# Side-chain chemistry of a minibinder against a bacterial four-helix bundle protein

The site on this bacterial four-helix bundle protein poses a problem of mixed chemistry. Its helices present leucine, isoleucine, alanine and tyrosine among polar and positively charged side chains, and a binder must cover this surface while compensating for the water it displaces. Nothing here has been assayed: the structures and all effects on binding are computed predictions.

Target sequence: MIFPSDERYALSDQLKRSANAIIANIAESHGRYAYKDKVRVLYIARGEIVETRSHLAVAYGRDYIKQSTFTDLNRRYTMLTQSLNLYIKNLQSK

Starting minibinder, 71 residues: SKQEELERVLEFARRNMRKPAAEIAEIDADDSDDEETEEEKRERRRDLPLLYPDIKSAAELYKPIFNMANQ

This is the structural model for those sequences.
């Protein structure tokens, strides 16, 4: 049996962790000199975006967040992913 | 506190929003005798800002995540 308040706190912690990891991994890529090292860390950042969107979907499915909040954040993470893909492409063309 | 947690994340992001000084310095310090035109140098400098804005976007997304998670 799952207690709703405990599950909500665990999901909130997971969401904050994965969203913060996106920032940390992009920053780490900026500190790497080799383009292949930058790309590898940026793939990790993309994975954290996918994880964050997964947690958002769970939060929405459990009625912890409104549809408008979910739709807006999901769209904005799509835009970030597209921007990272362009960055990765540019690094790989060198 | 939760406020202190948010401020630490945002400060980290701000510190890392600056263009990588080493990469820019390498472009500006390129002193080769090769015939790179001023237009070619401008293109290289123009492309660098496009490569580094994503930390700002990630930080702007963290704020609503943090606020929502702590409701």
């Amino acid at each position: 049996m799952i207690f709703p308040s405990d599950e909500r706190y665990a999901l909130s912690d997971q969401l904050k962790r994965s969203a913060n990891a996106i920032i940390a991994n992009i920053a780490e890529s900026h500190g790497r000199y080799a383009y292949k090292d930058k790309v590898r860390v940026l793939y990790i950042a993309r994975g954290e975006i996918v994880e964050t969107r997964s947690h958002l979907a769970v939060a929405y499915g459990r009625d912890y967040i409104k549809q408008s909040t979910f739709t807006d954040l999901n769209r904005r993470y799509t835009m970030l992913t597209q921007s990272l893909n362009l960055y990765i492409k540019n690094l790989q063309s060198k | 506190s939760k406020q202190e947690e948010l401020e630490r994340v945002l400060e980290f992001a701000r510190r890392n929003m600056r263009k990588p000084a080493a990469e820019i310095a390498e472009i500006d310090a390129d002193d080769s005798d090769d015939e790179e035109t001023e237009e070619e140098k401008r293109e290289r400098r123009r492309d660098l800002p496009l490569l580094y804005p994503d930390i700002k976007s990630a930080a702007e997304l963290y704020k609503p995540i943090f606020n929502m998670a702590n409701q």

The binder meets the target with two helices, the second supplying most of the contacts. Each mutant is compared with the reference, the best design up to that point.

## The central face of the two helices

The A58T substitution enlarges Ala58, which lies in the binder's second helix against target Ile23. Where it is made, predicted affinity falls steeply. The mutant cannot be placed reliably on the target, so its contacts are unknown. Threonine's branched, hydroxyl-bearing side chain may be too bulky for this nonpolar spot.

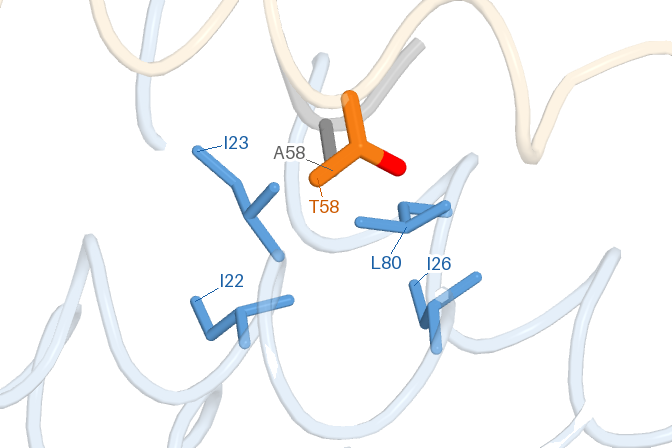
A58T, with the old side chain in gray, the new one in orange, and target Ile22, Ile23, Ile26 and Leu80 in blue. Here and below, any dashes link polar atoms that lie close in one sampled model; the text follows the consensus of the predictions, so the two can differ.

In the first helix, V9N puts an amide in place of Val9, which rests on target Asn20. V9N greatly weakens predicted binding, and no dependable bound structure emerges. Although two asparagines could in principle share a hydrogen bond, valine's nonpolar surface appears to be worth more here.

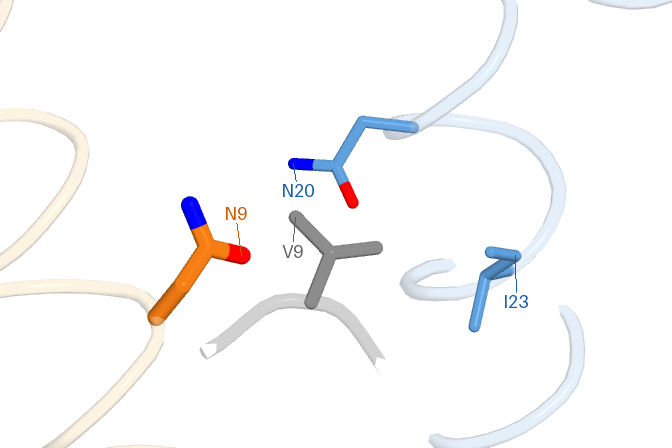
V9N, laid onto the reference pose, near target Asn20 and Ile23.

V9D gives the same neighbour of target Asn20 a negative charge. The V9D variant is predicted to bind far worse, with its position on the target unresolved. A carboxylate is costly to strip of water, which may penalize it in the space valine fills.

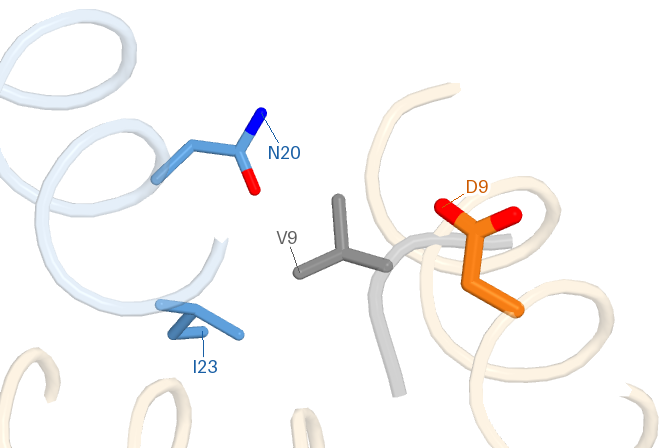
V9D, superimposed on the reference pose, with target Asn20 and Ile23.

L61Q replaces a second-helix leucine that nestles against target Arg76, Tyr77 and Leu80. The L61Q variant shows sharply reduced binding in the prediction. No trustworthy complex is available, but polar glutamine is presumably a poor match for the aromatic ring and aliphatic carbons that leucine covers.

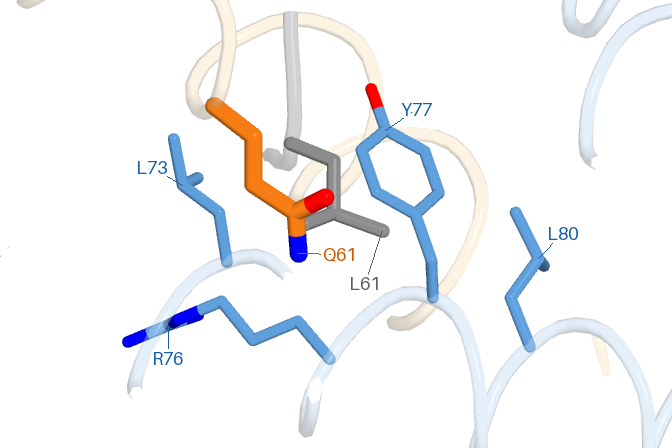
L61Q beside target Leu73, Arg76, Tyr77 and Leu80.

## The C-terminal end of the second helix

P64D exchanges binder Pro64, in contact with target Leu73, for aspartate. Adding it to the binder is expected to make binding tighter, and this mutant becomes the reference. Asp64 trades the leucine contact for a salt bridge to target Arg76, while binder Tyr52 loses contact with target Tyr87. The charge pair probably explains the gain, although removing a proline may also regularize the helix.

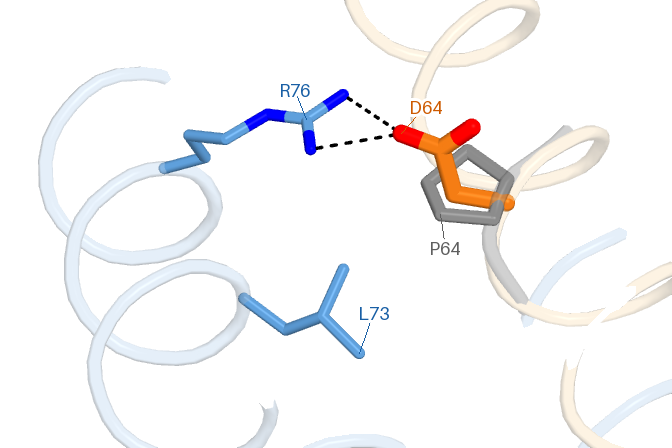
P64D with target Leu73 and Arg76.

A69V adds two methyl groups to binder Ala69, which lies against target Ser12 and Lys16. With this substitution, computed affinity is roughly preserved, and the reference keeps alanine. Valine touches the same two residues, but binder Ile65 parts from target Ala19 and Leu56, and binder Asn70 loses its hydrogen bond to target Lys16. These losses may offset any benefit of extra bulk.

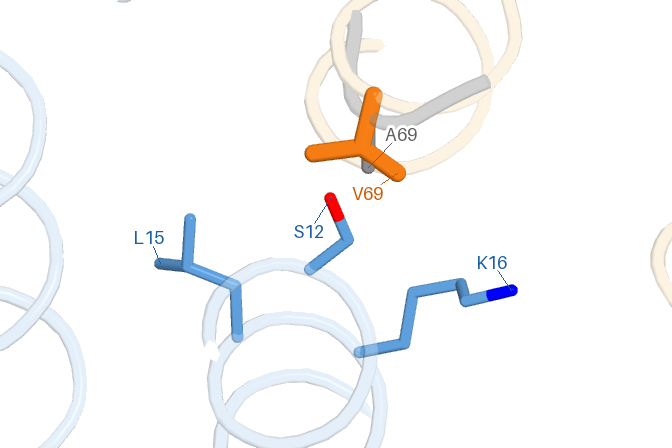
A69V next to target Ser12, Leu15 and Lys16.

## The charged stretch of the second helix and the first-helix aromatic

D47R reverses the charge of binder Asp47, the salt-bridge partner of target Lys94. It severely weakens modelled binding and leaves the bound arrangement uncertain. The simplest inference is that an attraction to the lysine has become a repulsion.

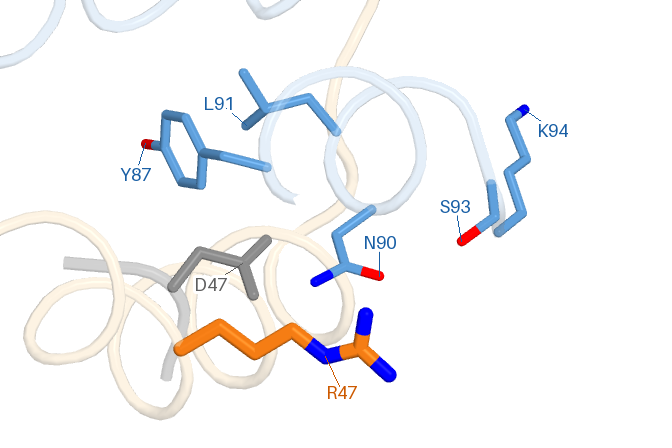
D47R near target Tyr87, Asn90, Leu91, Ser93 and Lys94.

F12N removes the first-helix phenyl ring that covers target Ile23 and Ala27. The F12N variant binds much worse, according to the prediction. Asn12 makes no lasting contact with the target, and a new contact between binder Leu48 and target His30 does not compensate. A short amide apparently cannot replace a broad hydrophobic ring on this patch.

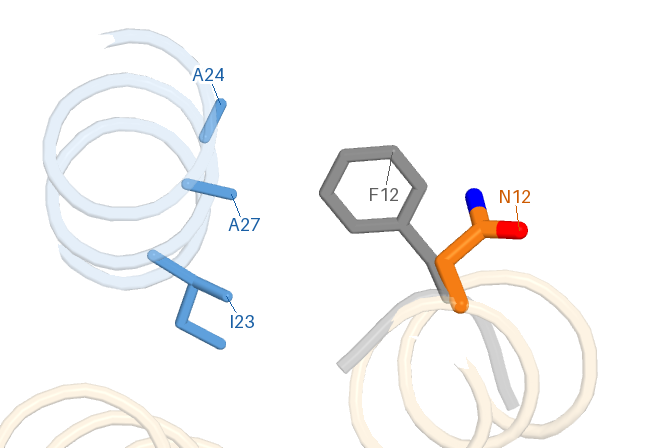
F12N with target Ile23, Ala24 and Ala27.

E43Y places an aromatic ring at binder Glu43, which has no persistent target partner in the reference. This variant shows greatly reduced predicted binding, with no credible docked structure. The reference's contacts do not explain the loss.

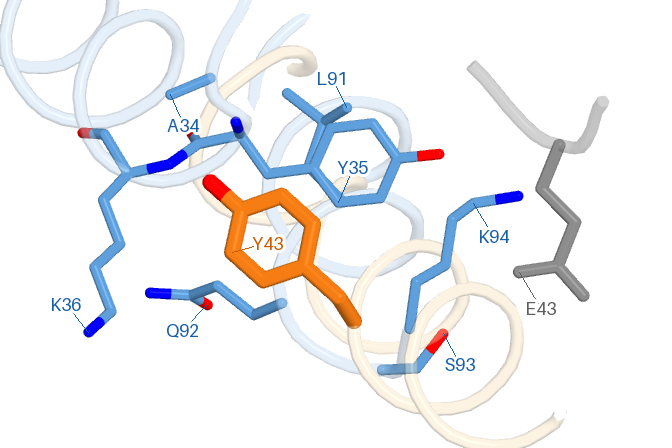
E43Y, laid onto the reference pose, with target residues including Tyr35, Lys36 and Lys94.

R44G removes the side chain of neighbouring Arg44, which likewise has no stable hold on the target. Introducing it is expected to make binding far weaker. The mutant's placement is unclear, but glycine favors a flexible backbone and may destabilize the helix that carries most of the interface.

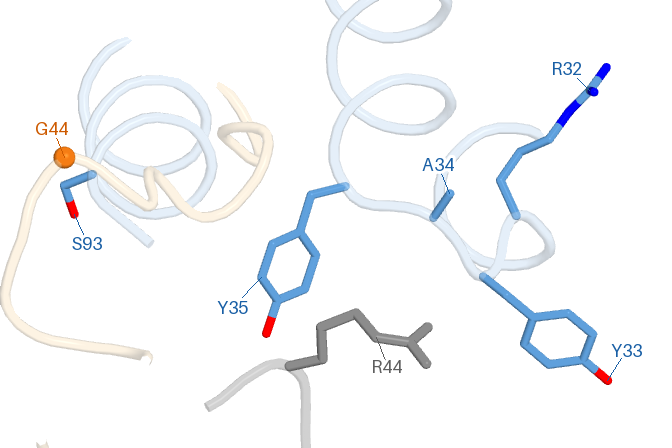
R44G, overlaid on the reference pose, with target Arg32, Tyr33, Ala34, Tyr35 and Ser93.

## The middle of the second helix

I55L moves the branch point of binder Ile55, which touches target Ile26 and Ala27. Where this change is made, predicted affinity stays about level, and it is not carried forward. Leu55 keeps both contacts and also reaches target Ile23, suggesting that either aliphatic shape fits.

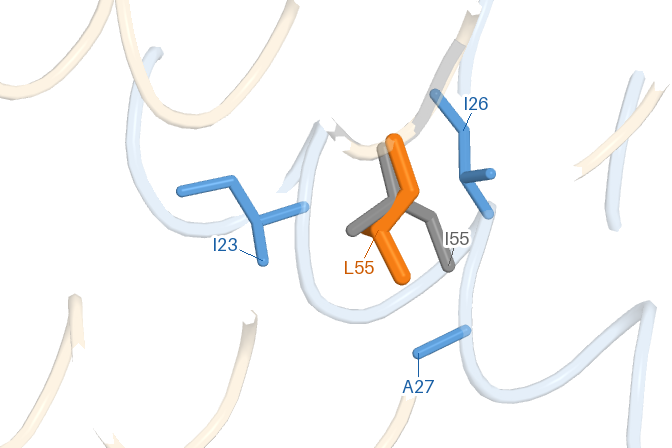
I55L against target Ile23, Ile26 and Ala27.

P49K replaces binder Pro49, a helical residue without a regular target contact. P49K strengthens predicted binding and joins P64D in the reference. Lys49 has no regular partner either, but three pairs form elsewhere: binder Phe12 with target Ala24, binder Leu50 with target Asn90, and binder Glu43 in a salt bridge with target Lys94. Binder Ile55 loses its contact with target Ala27. The benefit is probably indirect, since lysine supplies the backbone hydrogen-bond donor that proline lacks.

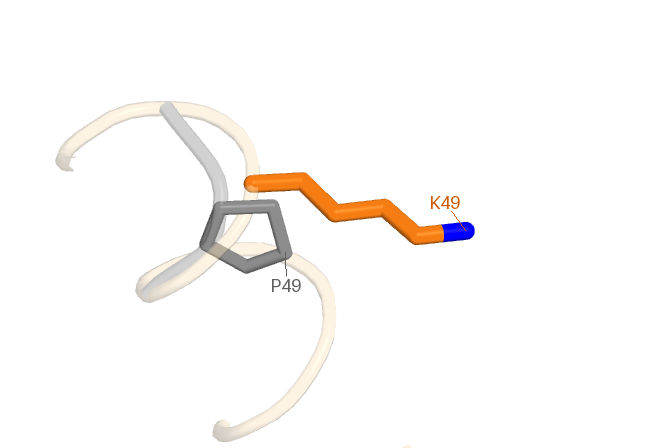
P49K, with no target residue close enough to be drawn.

D54I removes the charge of binder Asp54, which sits among target Ile26, Leu80, Ser83 and Leu84 and hydrogen-bonds to the serine. The D54I variant is predicted to bind better and becomes the reference. Ile54 contacts target Ile26, Ser83, Leu84 and Tyr87, while binder Leu50 and Ala58 draw away from target Asn90 and Ile23, respectively. In such nonpolar surroundings, one hydrogen bond probably does not repay the cost of burying a carboxylate.

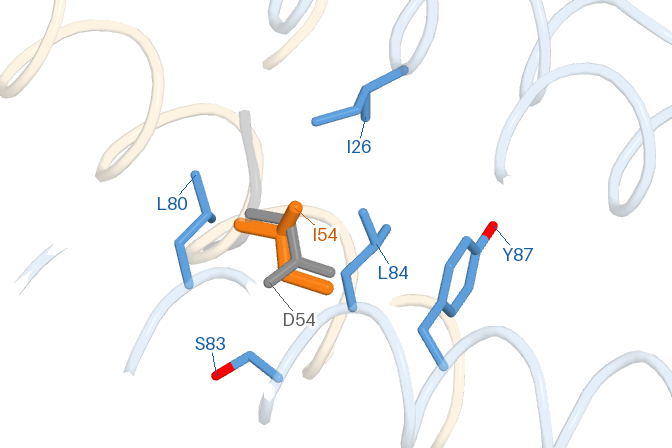
D54I among target Ile26, Leu80, Ser83, Leu84 and Tyr87.

## Packing positions across both helices

N16W installs a large indole at first-helix Asn16, which leans on target Ala27. The variant shows much poorer computed binding. Trp16 keeps that contact and adds target His30; binder Leu50 shifts from target Leu86 to Asn90, and binder Ile65 gains target Tyr77. The contacts offer no clear explanation, though the ring may disturb how the binder sits.

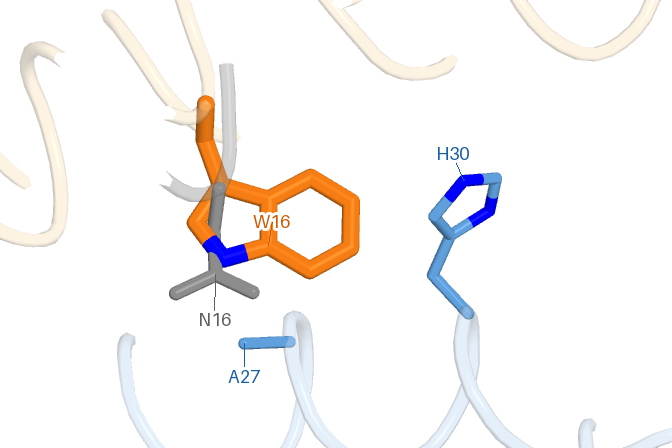
N16W beside target Ala27 and His30.

A58Y enlarges binder Ala58, which now only grazes target Ile22, Ile23, Ile26 and Leu80. Adding A58Y is expected to make binding much weaker. Tyrosine reaches target Ile22, Ile26, Ile49, Tyr77 and Leu80, and some contacts form elsewhere, but binder Ile54 loses target Ile26 and Leu84. Together with A58T, this suggests limited room, with the ring accommodated at its neighbour's expense.

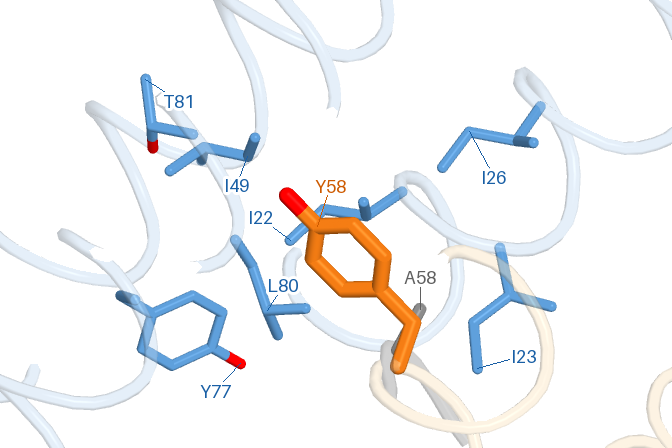
A58Y among target Ile22, Ile23, Ile26, Ile49, Tyr77, Leu80 and Thr81.

V9T swaps one methyl of binder Val9, still against target Asn20, for a hydroxyl. Where it is made, modelled affinity drops sharply. Thr9 only brushes target Asn20 and Ile23, while binder Arg46 and Leu50 engage target Asn90 and Leu50 leaves target Leu86. Because threonine nearly matches valine in shape, polarity is the likely common fault of V9N, V9D and V9T.

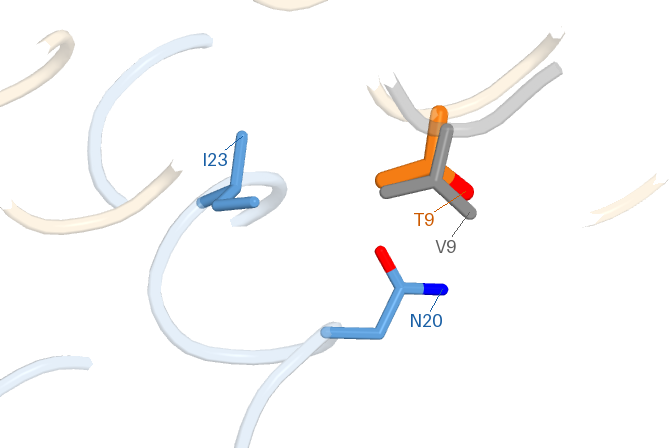
V9T near target Asn20 and Ile23.

L50I changes the branching of binder Leu50, which spans target Leu86 and Tyr87. L50I markedly weakens predicted binding, so the reference stands. Ile50 retains only Tyr87, and the loss is large despite a hydrogen bond from binder Arg46 to target Asn90 and contact between binder Ile65 and target Tyr77. Branching nearer the backbone may keep the side chain from covering both partners.

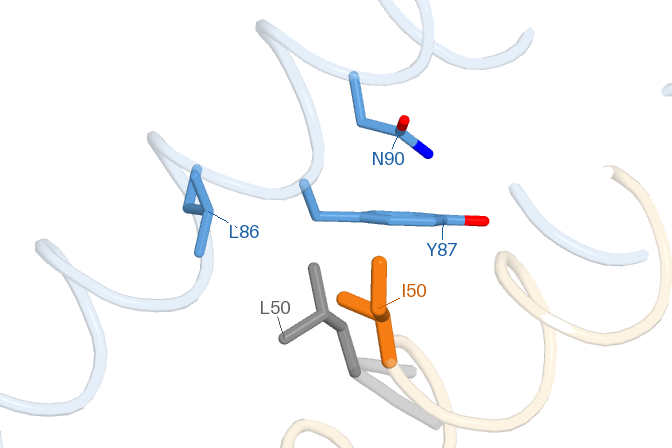
L50I with target Leu86, Tyr87 and Asn90.

## The interface as a whole

The best design carries P49K/D54I/P64D. It is predicted to bind far better than the starting minibinder, through a confidently modelled interface.

Its sequence: SKQEELERVLEFARRNMRKPAAEIAEIDADDSDDEETEEEKRERRRDLKLLYPIIKSAAELYKDIFNMANQ

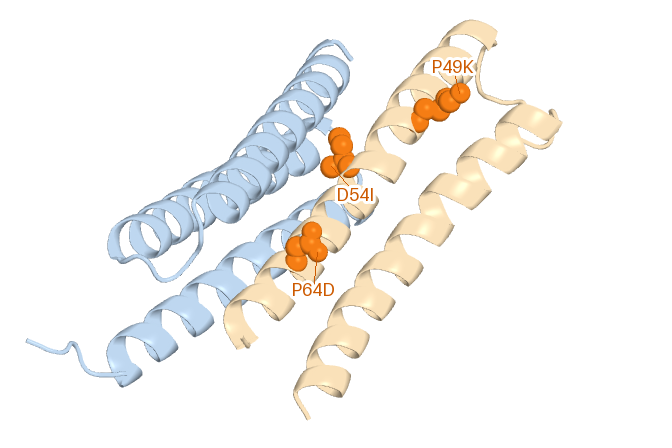
The final complex, with the target in pale blue, the binder in pale orange and the side chains of P49K/D54I/P64D as orange spheres.

The predictions favor a hydrophobic face on the binder's second helix: leucine at 50 across target Leu86 and Tyr87, isoleucine at 54 between target Ile26 and Leu84, isoleucine or leucine at 55, and leucine at 61 against target Tyr77 and Leu80. Position 58 does best as a small alanine, whereas 69 tolerates valine. The first helix adds nonpolar Val9 and the ring of Phe12, over target Asn20 and Ile23, respectively. Binder Tyr62, Ile65, Phe66 and Met68 extend the face, although no mutant tests them.

At either end of this face, the predictions favor acids that meet the target's basic residues, with binder Asp64 opposite target Arg76, and binder Glu43 and Asp47 opposite target Lys94. They also prefer the replacements tried for both second-helix prolines. They argue against glycine at binder position 44, charge reversal at 47, polar residues at 9, 12 and 61, and large rings at 16, 43 and 58, even where the added bulk touches more of the target.